# Side chains at the interface of a minibinder and a Burkholderiaceae transcriptional regulator

The surface we are looking at belongs to a transcriptional regulator from Burkholderiaceae. It is a largely helical patch of leucine, isoleucine, valine and alanine, bordered by acidic side chains and glycine-containing loops. A 73-residue minibinder covers it with the first two of its three helices.

Here is the target: MTVDAGHDEARGGEPPEGEGEDGLDPVIVAVLGCLRDALSETPGRAWSLAKLSKRSQVPMSTLRRTLTELDAAGITKTELNEEGIGHAALTEEGIVLSEALFGGQG

And here is the starting binder: SVRALRLKIKFVRNALEIIKRNGMDAEKFRDRFATIFRKLFRAAREVPDPALRREIQRQTAELKAFFEEFLAQ

The two are predicted to dock like this:
């Protein structure tokens, strides 16, 4: 039964294993930062998934998966227009939580 | 889903820790967090697995108590 690599500790070579302890996934942080930028730069206008992917530098497949999780958690809302073009924005809860997480920075 | 609830709890925990660390005005978040906690408890009741349901409920209650301590200060 294998539980760990054992020899990854080449003196300071071990990556921080507590990265996900209480912290959020860096991809999630990047997406939220981008959604906060959208709220600041274009209030009342959601950005397309294409714009979000480009600005966050998160690949589209990863972005869609991440938004699916955030939508399910009630943090974001992703909607498609009649042409199938997706847009996403923070929900009211997402705004509150993101405001706290980023200290009110824009 | 349980995964979504765990993610939301992680969000709330991180947000509350930052509010405390930065001395932010918790009163401005009062009604919004009250709504967030109510929705978390409601969603937790629908978790089919009793052990997971209790764990999520316990974590939510701990975060709510933590926040209420801020409001009392």
């Amino acid at each position: 039964m294998t539980v760990d690599a054992g020899h990854d500790e080449a003196r300071g070579g071990e990556p921080p294993e507590g990265e996900g302890e209480d912290g959020l996934d860096p991809v999630i942080v990047a997406v939220l930062g981008c959604l906060r930028d959208a709220l600041s730069e274009t209030p009342g206008r959601a950005w397309s998934l294409a714009k979000l992917s480009k600005r966050s530098q998160v690949p589209m497949s990863t972005l869609r998966r991440t938004l699916t999780e955030l939508d399910a958690a009630g943090i974001t809302k992703t909607e498609l227009n009649e042409e199938g073009i997706g847009h996403a924005a923070l929900t009211e809860e997402g705004i509150v939580l993101s405001e706290a997480l980023f200290g009110g920075q824009g | 889903s349980v995964r979504a609830l765990r993610l939301k709890i992680k969000f709330v925990r991180n947000a509350l820790e930052i509010i405390k660390r930065n001395g932010m005005d918790a009163e401005k978040f009062r009604d919004r967090f009250a709504t967030i906690f109510r929705k978390l408890f409601r969603a937790a009741r629908e978790v089919p697995d009793p052990a997971l349901r209790r764990e999520i409920q316990r974590q939510t209650a701990e975060l709510k108590a933590f926040f209420e301590e801020f409001l009392a200060q």

Nothing here is measured in a lab: the structures are computed, and so is the effect of every substitution.

On binder helix 1, F11 sits among target L24, I28, L32, L70, I75 and L101, while K8, K10 and N14 form hydrogen bonds to the target backbone. Helix 2 lays F33 and I36 against target V96 and L97, and its K39 pairs with target E93. We build each design on the current lead and compare it with that lead, beginning with the starting binder.

## E17H/R32M

With E17H in helix 1 and R32M in helix 2, the design ranks worse. Binder E17 only grazes target D22, and histidine finds no lasting partner. Methionine rests against target V96 as arginine does, while binder K10 loses its contact with target L24. These small changes don't tell us which substitution is responsible.

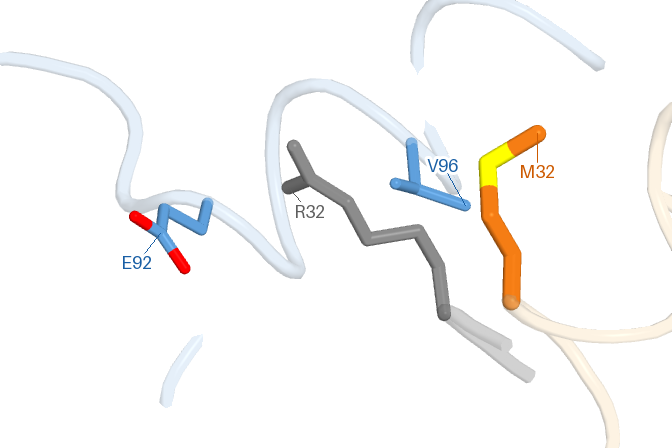
R32M near target E92 and V96, with the old side chain in gray, the new one in orange and target residues in blue. Only one of the repeated predictions is pictured each time, with dashes for its possible hydrogen bonds; the text counts only contacts that most of the models share.

## L7K/A15S

Combining L7K and A15S in helix 1 gives a large predicted loss. In the current lead, L7 lies against target E69 and A15 against target L101. The variant cannot be placed reliably, so we have no new contacts to read. Both substitutions bring polar groups to a mostly nonpolar face, which may make it costlier to bury.

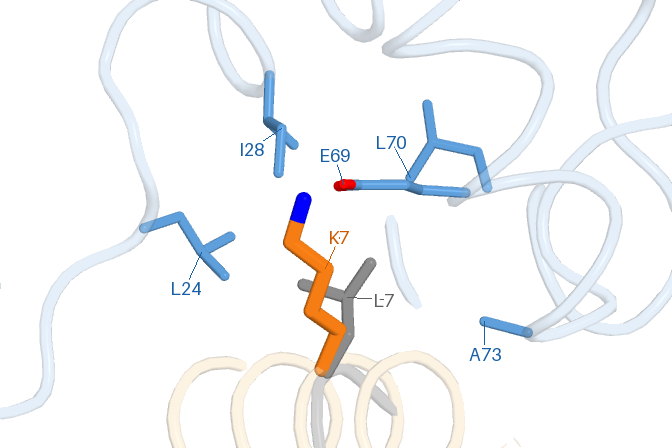
L7K, overlaid on the earlier design's pose, with target L24, I28, E69, L70 and A73.

## K8L/M24V

Predicted binding is weaker with K8L in helix 1 and M24V in the following loop. Binder K8 touches target A73, hydrogen-bonds to its backbone and forms a salt bridge with target E93. Leucine can make neither polar interaction and only brushes target A73, I75 and L97. The shorter valine also gives up methionine's contact with target G103, so either substitution could contribute.

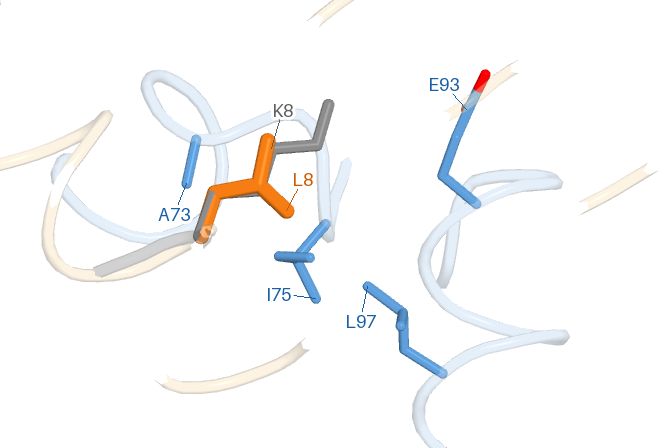
K8L beside target A73, I75, E93 and L97.

## A4R

On its own, A4R near the start of helix 1 is expected to hurt. Alanine fits against target A72 and A73, whereas arginine keeps only A72. A plausible reading is that a long, charged side chain has little to offer these small, nonpolar neighbors.

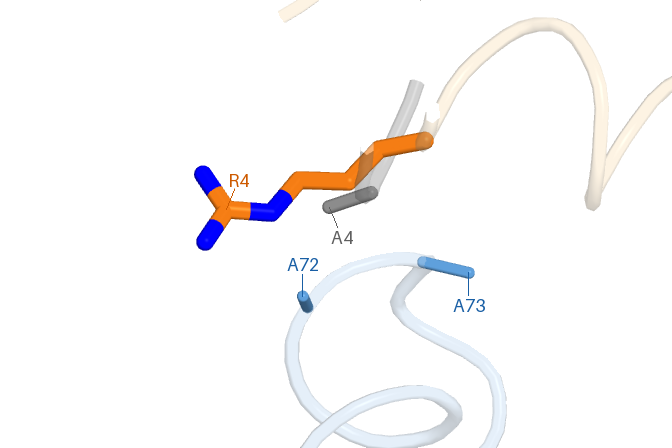
A4R opposite target A72 and A73.

## L7M/R32M

When L7M joins R32M, predicted affinity falls sharply. Locally, both methionines touch more: M7 adds target I28 and L70 to E69, and M32 adds target E93 to V96. But the whole binder shifts. Although its I18 picks up target A100, its A15, I19 and M24 lose target L101, A100 and G103, respectively. The local additions may come at the expense of the fit farther along.

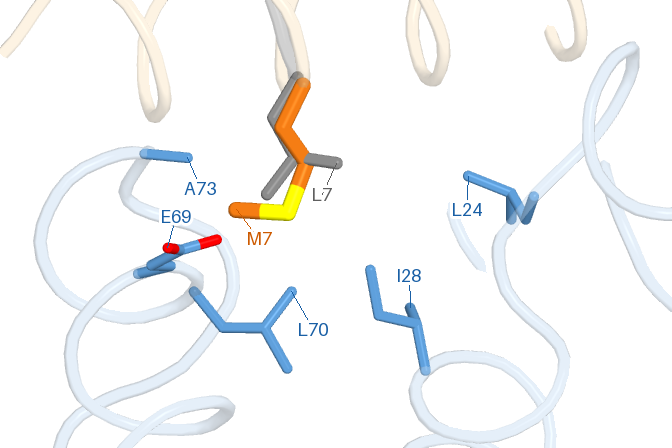
L7M among target L24, I28, E69, L70 and A73.

## F11N/I19K

The helix 1 pair F11N/I19K ranks far worse, and no dependable bound arrangement emerges. In the current lead, F11 occupies the target's hydrophobic cluster and I19 covers target A100. Burying an amide or a charge at such sites would strip away water with little compensation. That is a likely explanation, though we cannot divide the cost between them.

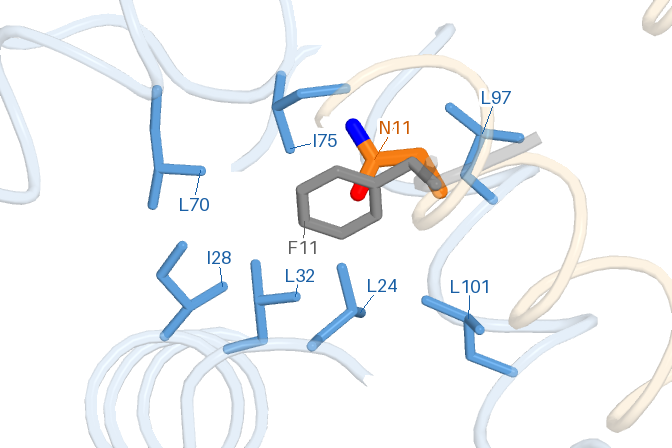
F11N, superimposed on the earlier design's pose, with target L24, I28, L32, L70, I75, L97 and L101.

## K10N/N14H

K10N/N14H, on neighboring turns of helix 1, brings a predicted loss. Binder K10 and N14 hydrogen-bond to the backbone of target G23 and D22, respectively, and K10 also leans on target L24. In the variant, N10 merely skims this loop, and H14 lies against target G23 and L24. The hydrogen bonds are gone, which may loosen the hold on the loop.

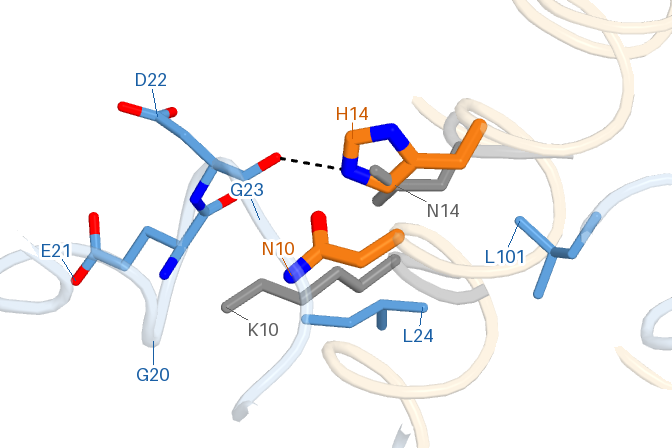
K10N and N14H alongside target G20, E21, D22, G23, L24 and L101.

## K8I

With K8I alone, predicted binding is much weaker. Isoleucine touches target A73 and I75 but lacks lysine's hydrogen bond to A73 and salt bridge to target E93. The binder moves, bringing its R3 onto target E69 and taking its A15 and M24 off target L101 and G103. As with leucine here, the missing polar interactions probably matter, and isoleucine's branching near the backbone may add to the cost.

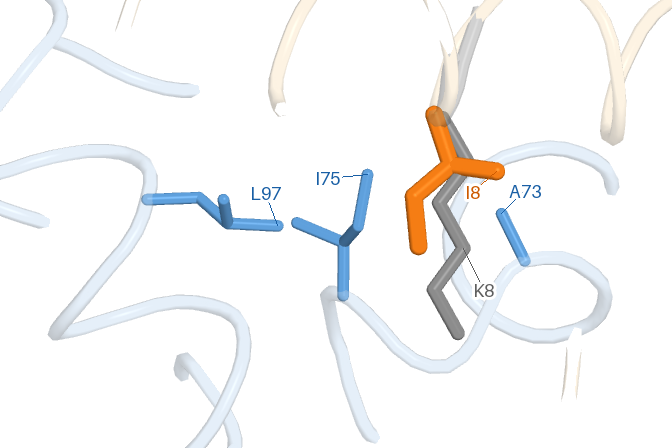
K8I with target A73, I75 and L97, the old binder overlaid on the new pose.

## L7I

The substitution L7I ranks worse. Isoleucine keeps leucine's contact with target E69 and adds target A73, so the contacts don't explain the result. Leucine generally suits a helix better, which may play a part. The starting binder is still the current lead.

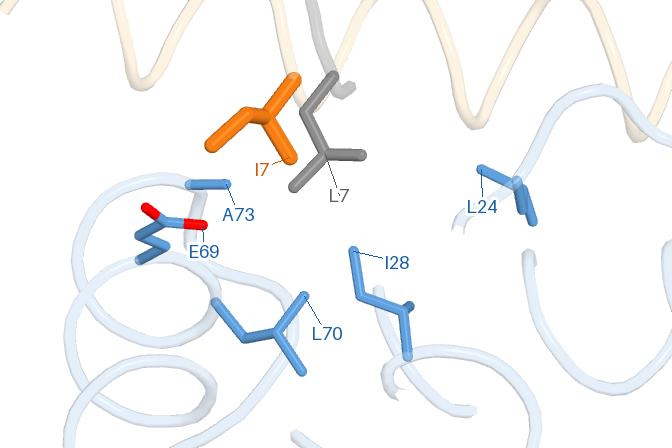
L7I near target L24, I28, E69, L70 and A73.

## F70L

In binder helix 3, F70L gives a predicted gain. Neither phenylalanine nor leucine makes sustained contact with the target, so the interface offers no direct explanation. An effect on how the binder's own helices fit together is possible. We carry F70L forward in the current lead.

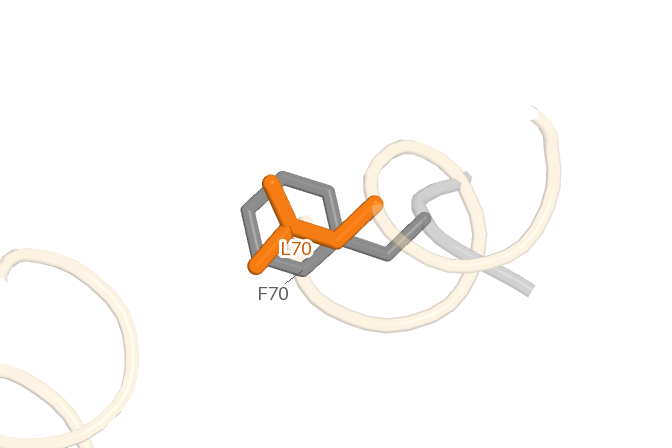
F70L in the binder, with no target residue near enough to draw.

## I18A

Predicted affinity rises with I18A in helix 1. Alanine still touches target L101, as isoleucine does, and binder M24 gains a contact with target A100. The smaller, helix-friendly side chain may let this end of the binder settle more comfortably. The current lead now carries I18A/F70L.

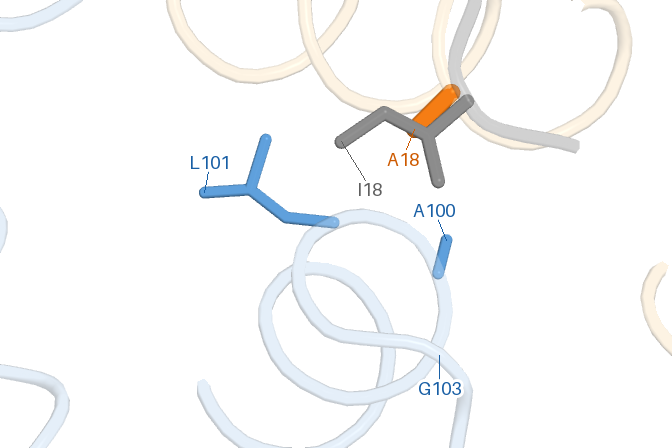
I18A facing target A100, L101 and G103.

## F11I/R32G

Together, F11I and R32G are expected to help. In the current lead, F11 touches target L24, I28, L32, L70 and I75; isoleucine touches I75 and L97 instead. Binder R32 lies on target V96 and forms a salt bridge with target E99, whereas glycine hardly reaches V96. Elsewhere, binder L7 trades target A73 for I28, and binder M24 leaves target A100.

Notice that the ranking improves while the substituted positions touch less. A compact hydrophobic residue at position 11 may seat the helix better, but neither substitution is tested alone, so the credit goes to the pair. Both join the current lead.

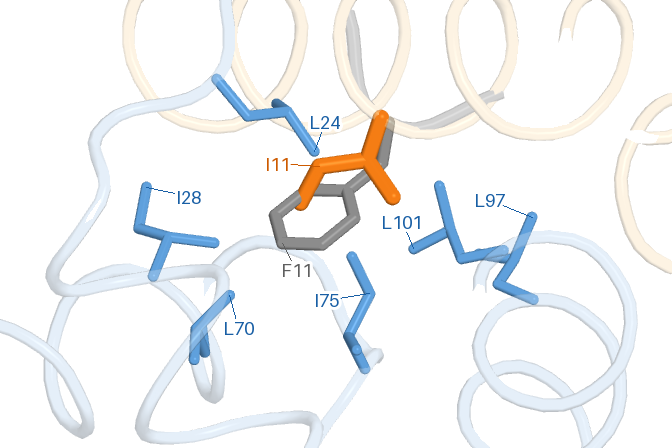
F11I with target L24, I28, L70, I75, L97 and L101, the old binder superimposed on the new pose.

## F29L

F29L in helix 2 leaves predicted binding about the same. Leucine covers target E99 and A100 just as phenylalanine does, suggesting that the ring is dispensable. Binder I11 and M24 pick up target L24 and A100, respectively, while binder L7 loses target I28. We keep F29.

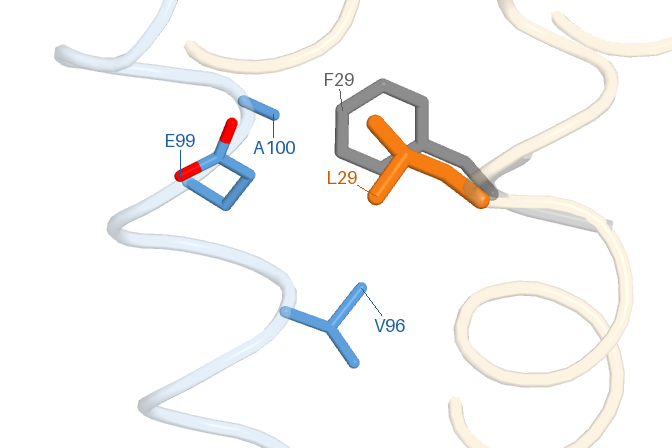
F29L next to target V96, E99 and A100.

## M24Q/F66M

With M24Q in the loop and F66M in helix 3, the design ranks about level. Binder M24 touches target G103 and G104; glutamine keeps G104 and hydrogen-bonds to the backbone of target A100, perhaps an even trade. Binder position 66 has no persistent target contact in either form. Neither substitution is retained.

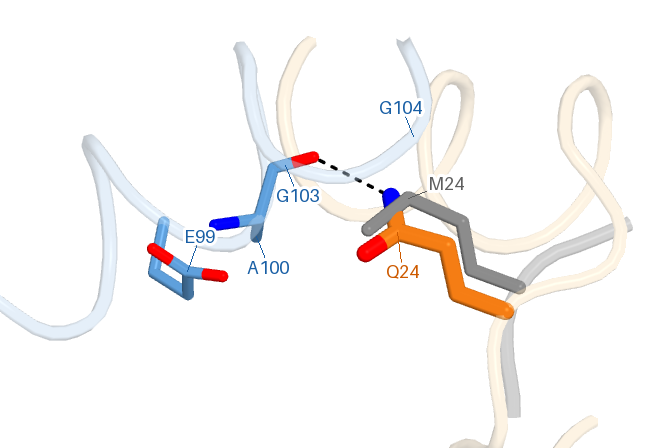
M24Q beside target E99, A100, G103 and G104.

## N14Q

Predicted affinity is essentially unchanged by N14Q. Glutamine preserves asparagine's hydrogen bond to the backbone of target D22 and its contacts with target D22 and L24. This loop seems to accommodate an amide of either length, and the current lead stays as it is.

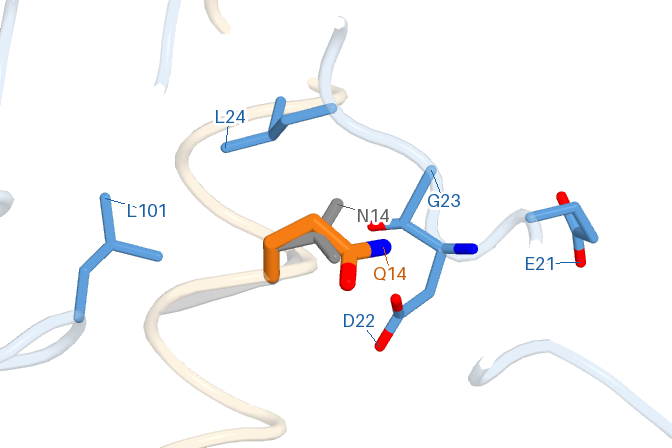
N14Q with target E21, D22, G23, L24 and L101.

## A4W/N14V

A4W/N14V is expected to make little difference. Where binder A4 touches only target A72, tryptophan spreads over E69, A72 and A73, with a backbone hydrogen bond to E69. Valine gives up N14's hydrogen bond to target D22 and lies against target L24 and L101.

Other contacts rearrange too. Binder R3 and I11 reach target E69 and L24, and binder K8 hydrogen-bonds to the backbone of target A73, while binder L7 and V12 lose target E69 and L97. Gains and losses may cancel, and we take neither substitution forward.

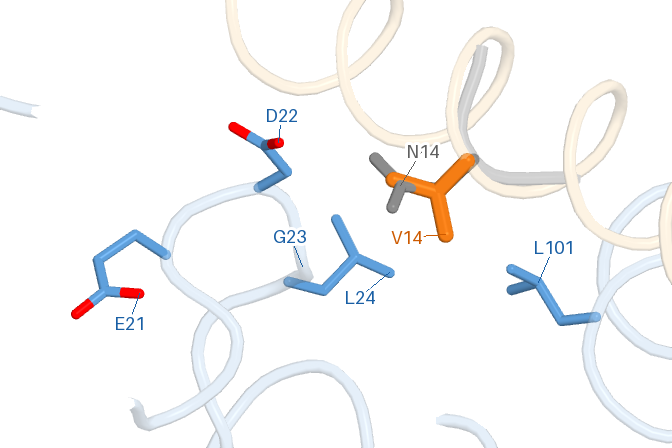
N14V near target E21, D22, G23, L24 and L101.

## I19V

I19V, late in helix 1, ranks about the same as the current lead. Valine is one carbon smaller but still reaches target A100, so either branched, nonpolar side chain appears adequate. I19 stays.

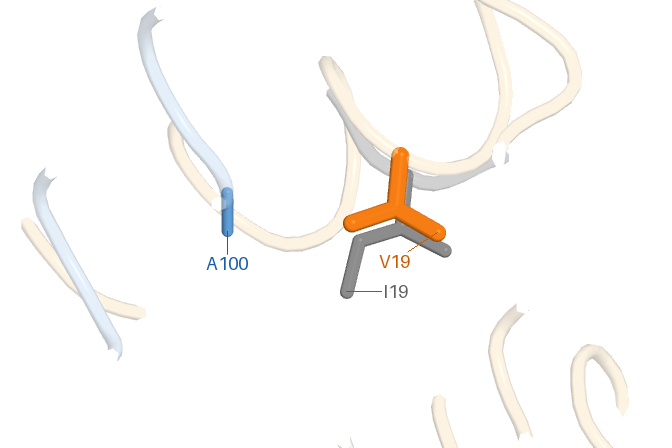
I19V opposite target A100.

## I11Y

Predicted binding weakens with I11Y. Tyrosine keeps isoleucine's contacts with target I75 and L97, adds L24, L32 and L101, and hydrogen-bonds to both the backbone and side chain of target S98. Binder A4 gains target A73, but binder A15 loses target L101. The bulky ring may disturb the seating of helix 1, and burying its hydroxyl may cost more than the hydrogen bonds repay. We keep I11.

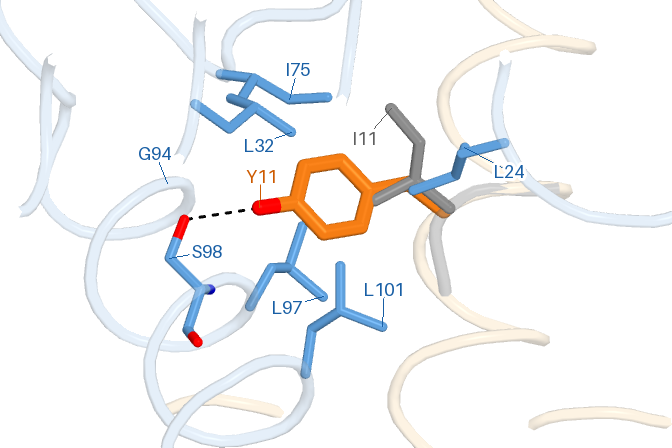
I11Y among target L24, L32, I75, G94, L97, S98 and L101.

## F66M

By itself, F66M produces no clear predicted change. Neither side chain at this helix 3 position holds a stable contact with the target, and the substitution is not retained. The result also suggests that M24Q is roughly neutral in the earlier pairing.

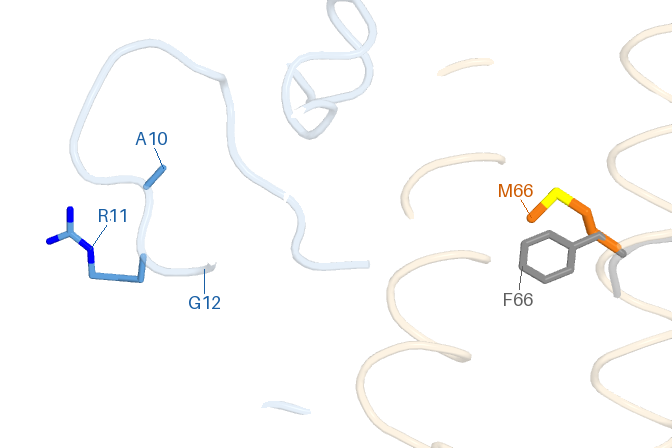
F66M with target A10, R11 and G12.

## F11I/I18A/R32G/F70L

The best design overall carries F11I/I18A/R32G/F70L. It ranks far better than the starting binder, and its interface is predicted with confidence.

Here is its sequence: SVRALRLKIKIVRNALEAIKRNGMDAEKFRDGFATIFRKLFRAAREVPDPALRREIQRQTAELKAFFEELLAQ

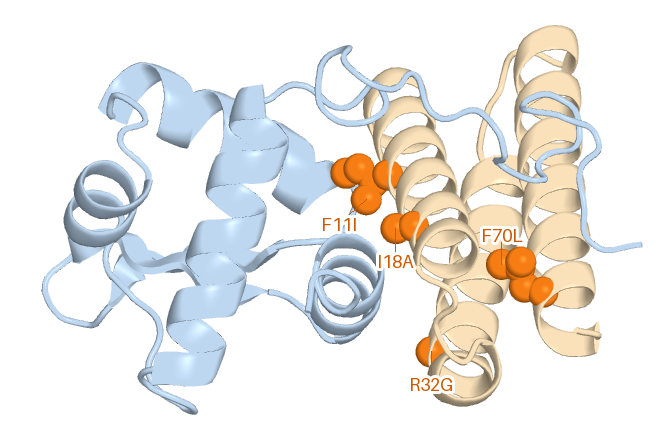
The whole final complex, with the target in pale blue, the binder in pale orange and the side chains that differ from the start as orange spheres.

So what does this target want from a binder? The predictions favor a nonpolar center with compact side chains on helix 1. Binder I11 meets target I75 and L97, V12 also meets L97, and A15 and A18 sit against target L101. From helix 2, F33 and I36 cover target V96 and L97. Leucine is the preferred residue tried at binder position 7, beside target I28 and E69.

Around that center, the predictions favor polar partners for the target's acids and exposed backbone. The clearest case is binder K8, which pairs with target E93, as does binder K39. Binder K10 and N14 hold the backbone of target G23 and D22, and binder R21 forms a salt bridge with D22. There is room for variation, with glutamine tolerated at binder positions 14 and 24, valine at 19 and leucine at 29.

The predictions disfavor an aliphatic replacement for K8, arginine at position 4 and tyrosine at 11. They also disfavor polar substitutions at 7 and 15 or at 11 and 19, although we see those only in pairs. Extra contacts alone are a poor guide here: the predictions appear to favor side chains that let helix 1 lie along the target, with binder A15 still resting against target L101.